# Designing a minibinder for an HPr family phosphocarrier protein

The target is an HPr family phosphocarrier protein from Lachnospiraceae. Its site is a mostly helical surface where hydrophobic side chains lie among serines and positively charged residues.

Target sequence: MKKESIEILAPEGLHARPAGVIVKEAAKFASEIKLAKGAKEVNAKKLISVLSLGAKKGEVVVLTVEGADEDAAFDKIKTLILEAE

Starting binder, 73 residues: SSFEDALAIIDDDEDDESFSKVLEQVKKAPDFDEAIRILREFAKKTPNPEVKYIAEQFIEFLEDAQEEARRSQ

Predicted complex (target, then binder):
């Protein structure tokens, strides 16, 4: 299991475009991939759930990845979050 | 199809009952135009501002996917 807090840098937060990119990429991995903000934790493979986090610039999300491909999945999704525009 | 790919990431367990019903209608839509139309009417009428925001973001996602599909012909 890999778990890390990541600050949202995207000017408009995890809005439709970066959320769509994250969800599509997450779906390619076998690992369970979760994003949390505060008390709310969602499946990062589901678009409406990711959008419902309302993660804005400057807020912190917790990325949790667990599975056979967790190292590759974690690195990829973390990169997509940090590079979100 | 690119439309079917866009629909594949829609949640099955949305908590808001009216939004959940609208998402079921969107999943049955024949194309992007009808899916977007359904969501626009819902976003216009919903009294819940959080649900309205999410619906508007989902419309944006579908519009982007529709444009990408058009450009890839």
């Amino acid at each position: 299991m890999k778990k890390e807090s990541i600050e949202i840098l995207a000017p408009e937060g995890l809005h439709a475009r970066p959320a769509g990119v994250i969800v599509k990429e997450a779906a390619k991995f076998a690992s369970e991939i979760k994003l949390a903000k505060g008390a709310k934790e969602v499946n990062a493979k589901k678009l409406i759930s990711v959008l419902s986090l309302g993660a804005k610039k400057g807020e912190v999300v917790v990325l949790t990845v667990e599975g056979a491909d967790e190292d590759a999945a974690f690195d990829k999704i973390k990169t997509l979050i940090l590079e979100a525009e | 199809s690119s439309f079917e790919d866009a629909l594949a990431i829609i949640d099955d367990d949305e908590d808001d009952e009216s939004f959940s019903k609208v998402l079921e209608q969107v999943k049955k839509a024949p194309d992007f135009d009808e899916a977007i139309r359904i969501l626009r009417e819902f976003a216009k009428k919903t009294p819940n501002p959080e649900v309205k925001y999410i619906a508007e973001q989902f419309i944006e996602f579908l519009e982007d996917a529709q444009e990408e599909a058009r450009r890839s012909q």

All structures and outcomes here are computed predictions, untested by experiment. Each candidate adds mutations to the current lead, which at first is the starting binder.

## The contacts around target Leu47 and Ala16

What happens with serine in place of Ile9 and methionine in place of Phe61? Ile9, in the binder's first helix, touches target Val23 and Leu47 and shares a backbone hydrogen bond with Leu47. Phe61, in the fourth helix, covers target Gly20, Lys24 and Leu47.

The candidate is predicted to bind much worse, and no reliable pose emerges. Lost hydrophobic packing is a likely cause, though either mutation could be responsible.

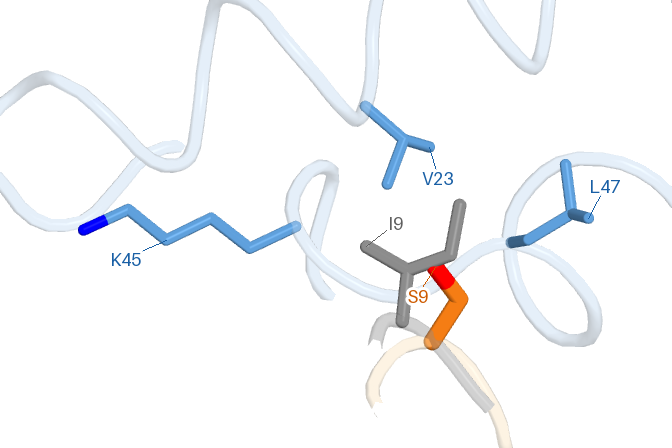
Serine in place of Ile9 near target Val23, Lys45 and Leu47, with the old side chain gray, the new one orange and target residues blue. Each close-up shows one of several predicted models, with close polar atoms joined by dashes; the text goes by what most predictions agree on, which may be fewer bonds.

What does asparagine do in place of Asp64, a fourth-helix residue that forms a salt bridge with target Arg17?

Predicted binding is essentially unchanged, and the lead keeps aspartate. Asparagine hydrogen-bonds to the same arginine, so a neutral polar partner seems sufficient.

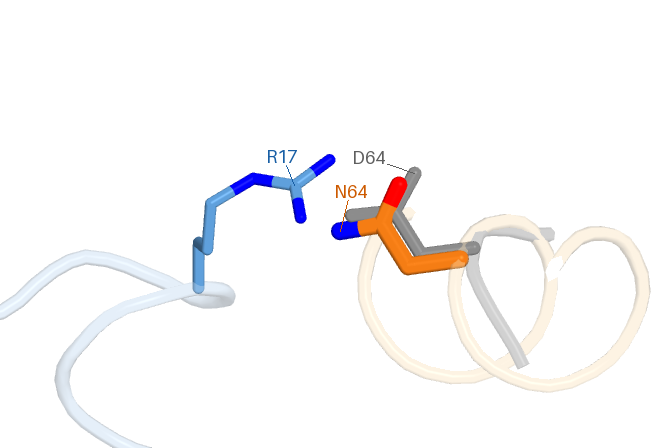
Asparagine in place of Asp64, with target Arg17.

How does the binder fare with aspartate in place of Glu14 and glycine in place of Gln57? Glu14, in a loop, grazes target Ile48. Gln57, in the fourth helix, rests against target Ala16 and Leu51 and hydrogen-bonds to the Ala16 backbone.

The pair is computed to be unfavorable. Asp14 makes no lasting contact, and Gly57 loses the hydrogen bond and most of the packing. Glycine may also loosen the helix, and contacts gained elsewhere apparently fail to compensate.

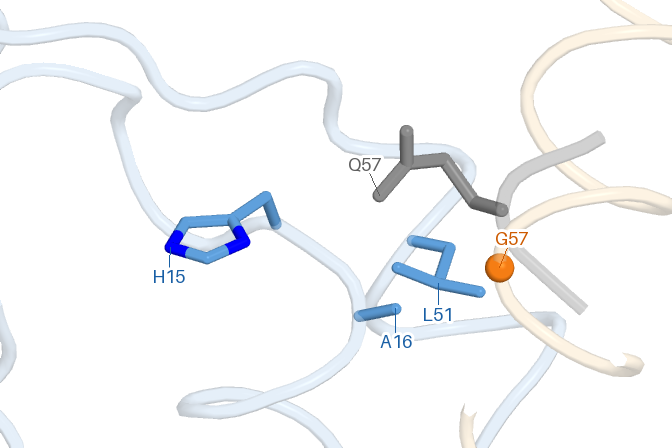
Glycine in place of Gln57, with target His15, Ala16 and Leu51.

What about histidine in place of Gln57 and alanine in place of Phe61, altering the contacts with target Ala16 and Leu47 together?

Predicted binding is greatly reduced, leaving no dependable pose. Alanine probably cannot cover the surface that the ring did, but histidine may share the blame.

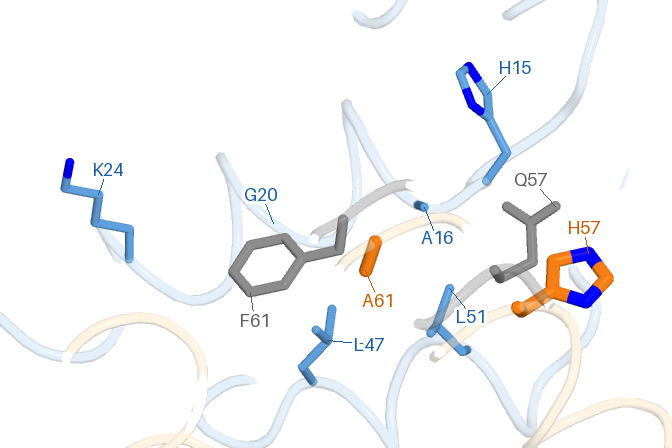
Histidine in place of Gln57 and alanine in place of Phe61, with target His15, Ala16, Gly20, Lys24, Leu47 and Leu51.

The binder's loop residue Asp11 lies against target Lys46, Ile48 and Ser49, hydrogen-bonding to the Ile48 and Ser49 backbone and the Ser49 side chain. What follows from histidine in place of Asp11, with valine in place of Gln57 beside target Ala16?

The combination is predicted to be strongly deleterious, and the binder's placement becomes uncertain. Both mutations may break hydrogen bonds to the target backbone.

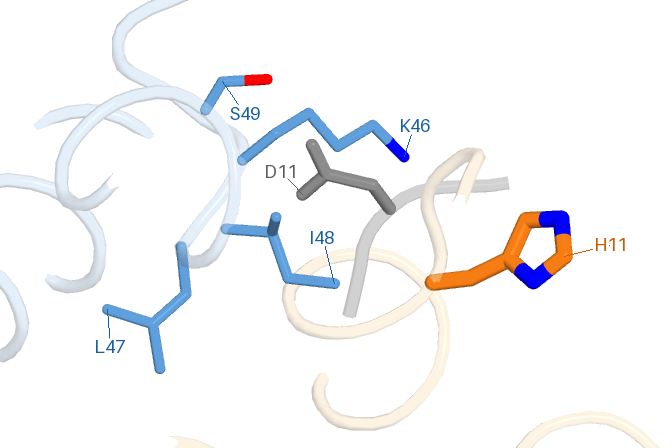
Histidine in place of Asp11, with target Lys46, Leu47, Ile48 and Ser49.

What comes of serine in place of Asp12, a loop residue without lasting target contact, and arginine in place of Phe61, over target Gly20 and Leu47?

This candidate is predicted to bind far worse, with no trustworthy pose. Arginine is the likelier cause, since it brings positive charge to a hydrophobic patch beside target Lys24, but it is not tested alone.

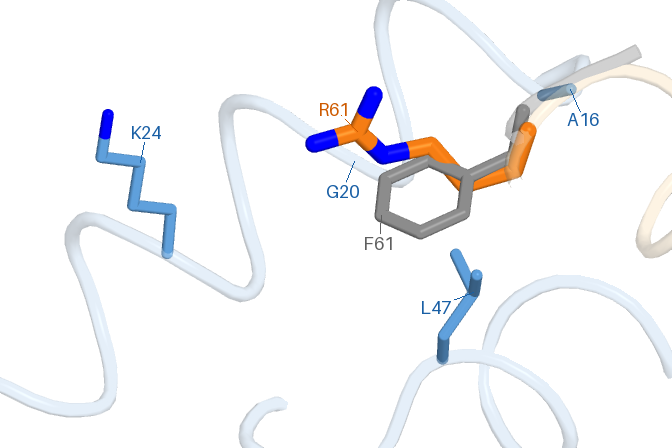
Arginine in place of Phe61, with target Ala16, Gly20, Lys24 and Leu47.

At that same patch, what is the effect of tyrosine in place of Phe61, together with glutamate in place of Ala65, which sits a helical turn away without a stable target contact?

Predicted binding is improved, and this candidate becomes the current lead. Tyr61 keeps a ring against target Gly20 and Leu47, while Glu65 forms a salt bridge with target Lys24. Preserved packing plus a new charge pair plausibly explains the gain.

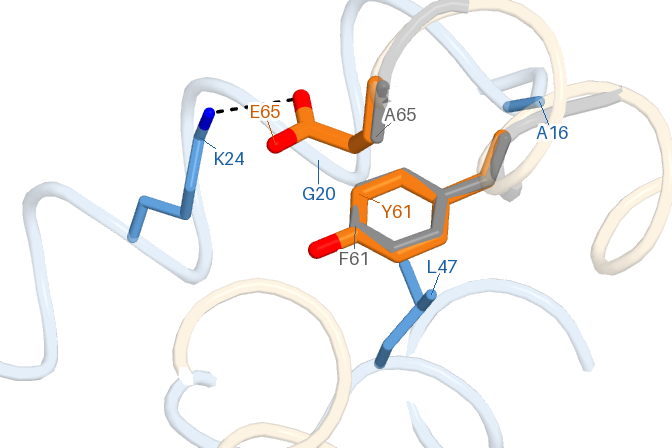
Tyrosine in place of Phe61 and glutamate in place of Ala65, with target Ala16, Gly20, Lys24 and Leu47.

## Target Ile48 and its surroundings

How does the lead respond to serine in place of Asp11 and asparagine in place of Gln57? Here Asp11 hydrogen-bonds to the target backbone from Leu47 to Ser49, and Gln57 to that of Ala16.

The pair is predicted to be harmful. Asn57 keeps its backbone bond, whereas Ser11 retains only a bond to the target's Ser49 side chain. That suggests a loosened loop, without isolating it as the cause.

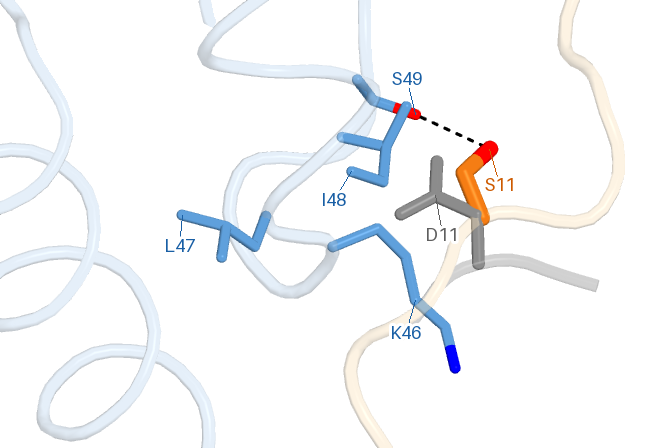
Serine in place of Asp11, with target Lys46, Leu47, Ile48 and Ser49.

What about tryptophan in place of Tyr53, a fourth-helix residue that only brushes target Lys56?

It is computed to be highly unfavorable. The pose shifts, and Trp53 settles on target Gly20, Val23, Lys24 and Leu47. The larger ring appears to compete for the patch normally held by binder positions 9 and 61.

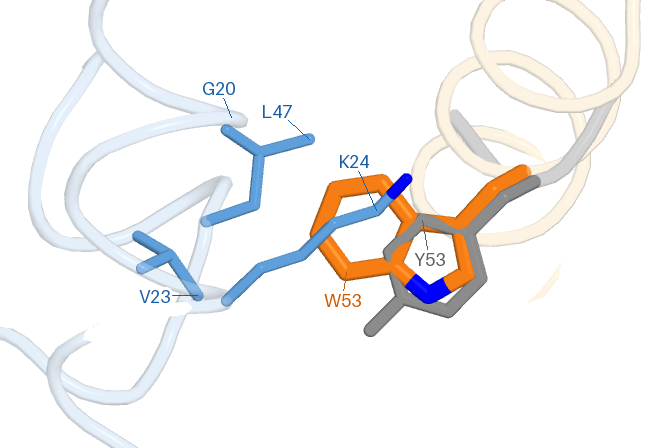
Tryptophan in place of Tyr53, with target Gly20, Val23, Lys24 and Leu47 and the old binder overlaid on the new pose.

Phe19, in the binder's second helix, leans on target Ile48. What does valine in place of Phe19 do?

Predicted binding is sharply reduced, and no reliable pose remains. Valine may be too short to reach the isoleucine or to support the binder's own fold.

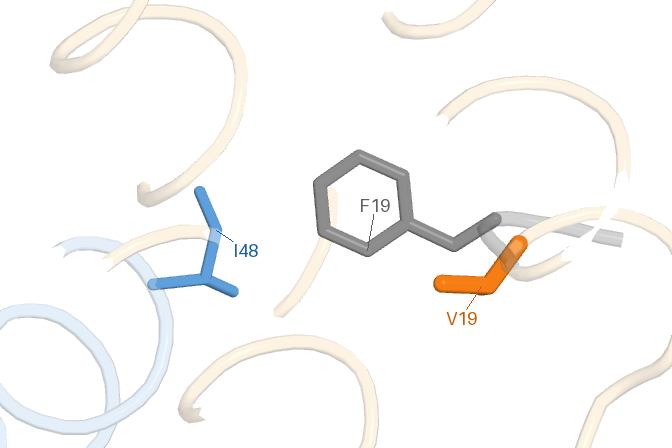
Valine in place of Phe19, with target Ile48 and the variant overlaid on the earlier pose.

What results from leucine in place of Ile9, against target Val23 and Leu47, and lysine in place of Glu50, a fourth-helix residue lacking steady target contact?

Together they are predicted to be beneficial, and both enter the current lead. Leu9 preserves the old contacts, and binder Ala8 gains a backbone hydrogen bond to target Lys46. Lys50 bonds to the target's Ser52 backbone but approaches the like charge of target Lys40, while binder Asp11 loses some backbone bonds. These mixed changes do not clearly explain the gain.

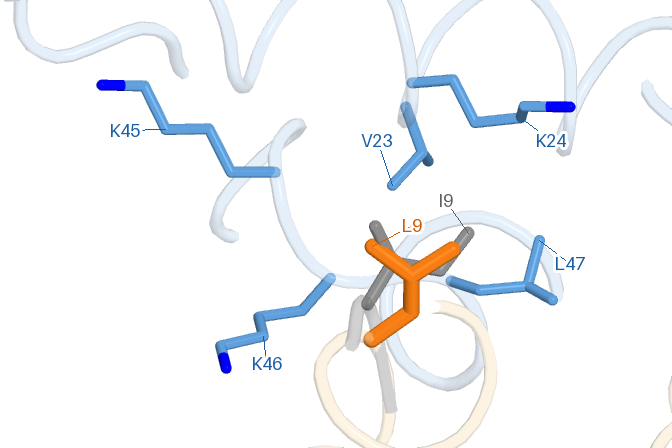
Leucine in place of Ile9, with target Val23, Lys24, Lys45, Lys46 and Leu47.

Phe58, in the binder's fourth helix, presses against target Leu47 and Ile48. What does valine in place of Phe58 do?

The candidate is predicted to bind much better and becomes the current lead. Val58 touches only target Ile48, and some packing is lost elsewhere. However, binder Leu9 reaches target Lys24, binder Asp11 regains its bond to the target's Ile48 backbone, and binder Asp13 forms a salt bridge with target Lys40. The smaller side chain may let its neighbors settle more snugly.

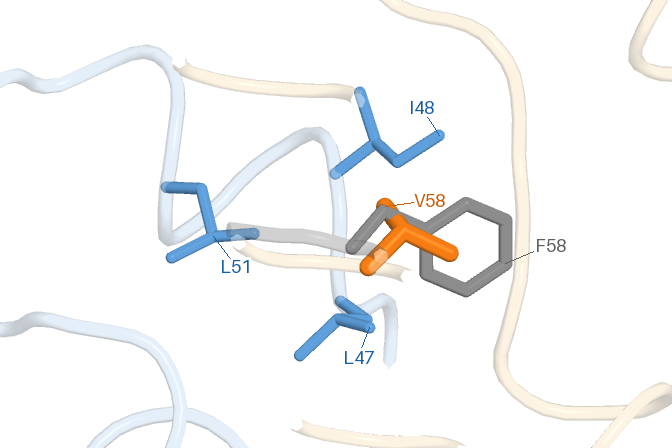
Valine in place of Phe58, with target Leu47, Ile48 and Leu51.

## The binder's fourth helix and acidic loop

What happens with serine in place of Glu14, which skims target Ile48 and Ser52, and phenylalanine in place of Tyr61, which covers target Gly20 and Leu47?

The pair is predicted to be neutral and is not carried forward. Ser14 makes no lasting contact, and Phe61 packs as tyrosine did. The hydroxyl seems dispensable, which indirectly points to binder Glu65 for the earlier gain.

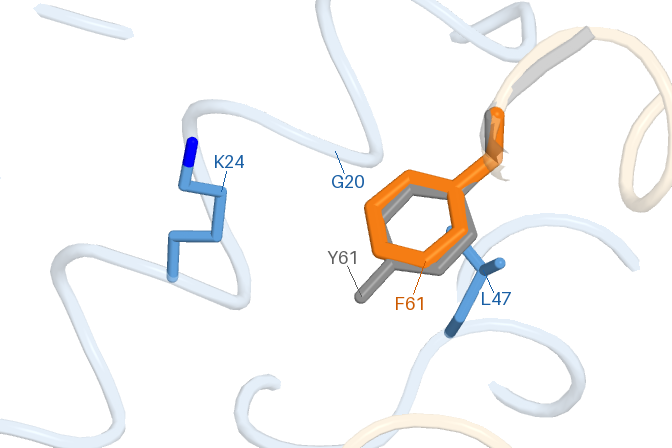
Phenylalanine in place of Tyr61, with target Gly20, Lys24 and Leu47.

How does the lead fare with arginine in place of Lys52, which has no stable target contact, and tryptophan in place of Tyr53, which grazes target His15 and Lys56?

Predicted binding is greatly reduced. Arg52 finds no partner, while Trp53 occupies target Gly20, Val23, Lys24 and Leu47 in a different pose, probably disrupting the established interface.

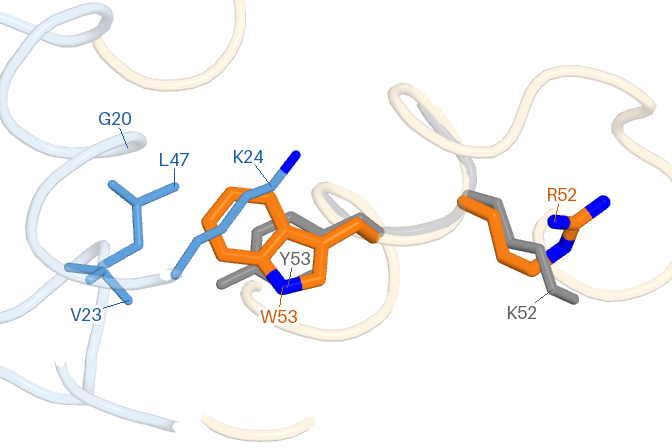
Arginine in place of Lys52 and tryptophan in place of Tyr53, with target Gly20, Val23, Lys24 and Leu47 and the old binder overlaid on the new pose.

And what if tryptophan in place of Tyr53, beside target His15 and Lys56, is this lead's only mutation?

It is predicted to bind worse, though by less than the pair. Trp53 takes the same hydrophobic patch, so tryptophan alone seems enough to change the pose.

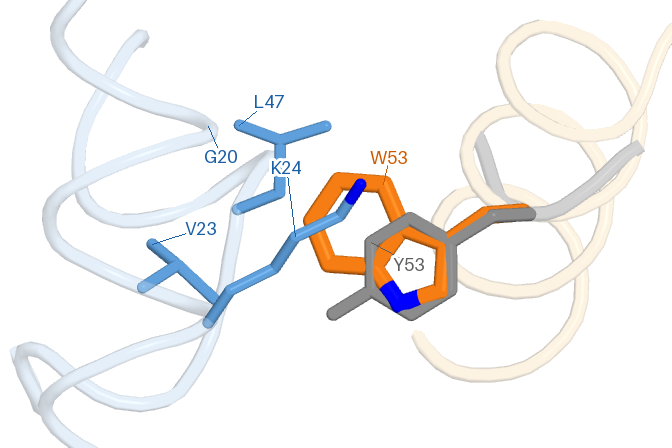
Tryptophan in place of Tyr53, with target Gly20, Val23, Lys24 and Leu47 and the old binder overlaid on the new pose.

The binder's loop residue Asp13 pairs with target Lys40, touches target Ile48, Ser49 and Ser52, and hydrogen-bonds to the last. What follows from glutamate in place of Asp13, combined with tryptophan in place of the lightly engaged Tyr53?

The combination is predicted to be very harmful. In an altered pose, Trp53 again covers the hydrophobic patch, and Glu13 hydrogen-bonds to target His15 and the backbone of target Ala16 and Arg17. This relocation may reflect the tryptophan more than the longer acid.

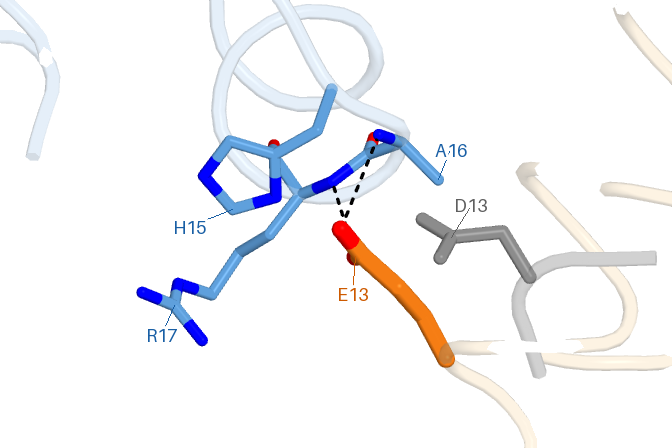
Glutamate in place of Asp13, with target His15, Ala16 and Arg17 and the old binder overlaid on the new pose.

What does valine do in place of Asp11, which touches target Lys46 and hydrogen-bonds to target Ile48 and Ser49?

The mutation is computed to be unfavorable. Val11 only skims target Lys46 and Ile48, and binder Asp13 loses its salt bridge and some packing. Valine's side chain cannot accept hydrogen bonds, which probably leaves the loop unanchored.

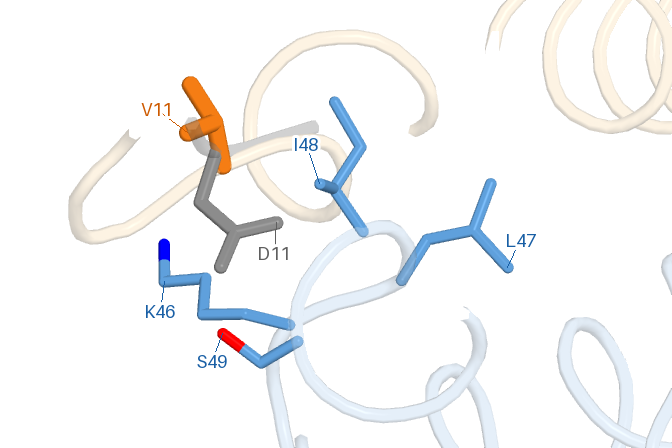
Valine in place of Asp11, with target Lys46, Leu47, Ile48 and Ser49.

## The whole interface

The best design has leucine in place of Ile9, lysine in place of Glu50, valine in place of Phe58, tyrosine in place of Phe61 and glutamate in place of Ala65. It is predicted to bind much better than the start, with a confidently modelled interface.

Final sequence: SSFEDALALIDDDEDDESFSKVLEQVKKAPDFDEAIRILREFAKKTPNPKVKYIAEQVIEYLEDEQEEARRSQ

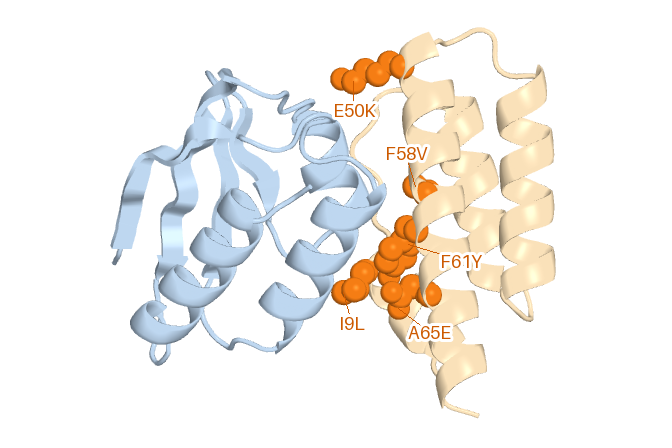
The final complex, with the target pale blue, the binder pale orange and side chains that differ from the start as orange spheres.

The predictions favor hydrophobic side chains of suitable size: leucine at binder position 9 against target Val23, phenylalanine or tyrosine at 61 over target Gly20 and Leu47, and phenylalanine at 19 but the smaller valine at 58 against target Ile48.

Around this core, they favor binder Asp11 and Gln57 as hydrogen-bond partners for the target backbone, although position 57 is never varied alone. Acidic side chains suit the positive rim, with binder Asp13 facing target Lys40 and binder Glu65 and Glu68 facing target Lys24. Either aspartate or asparagine at binder position 64 serves target Arg17.

The predictions argue against tryptophan at binder position 53, which changes the pose, and valine at 11 or 19. On evidence from paired mutations only, they also discourage giving up the aromatic ring at 61.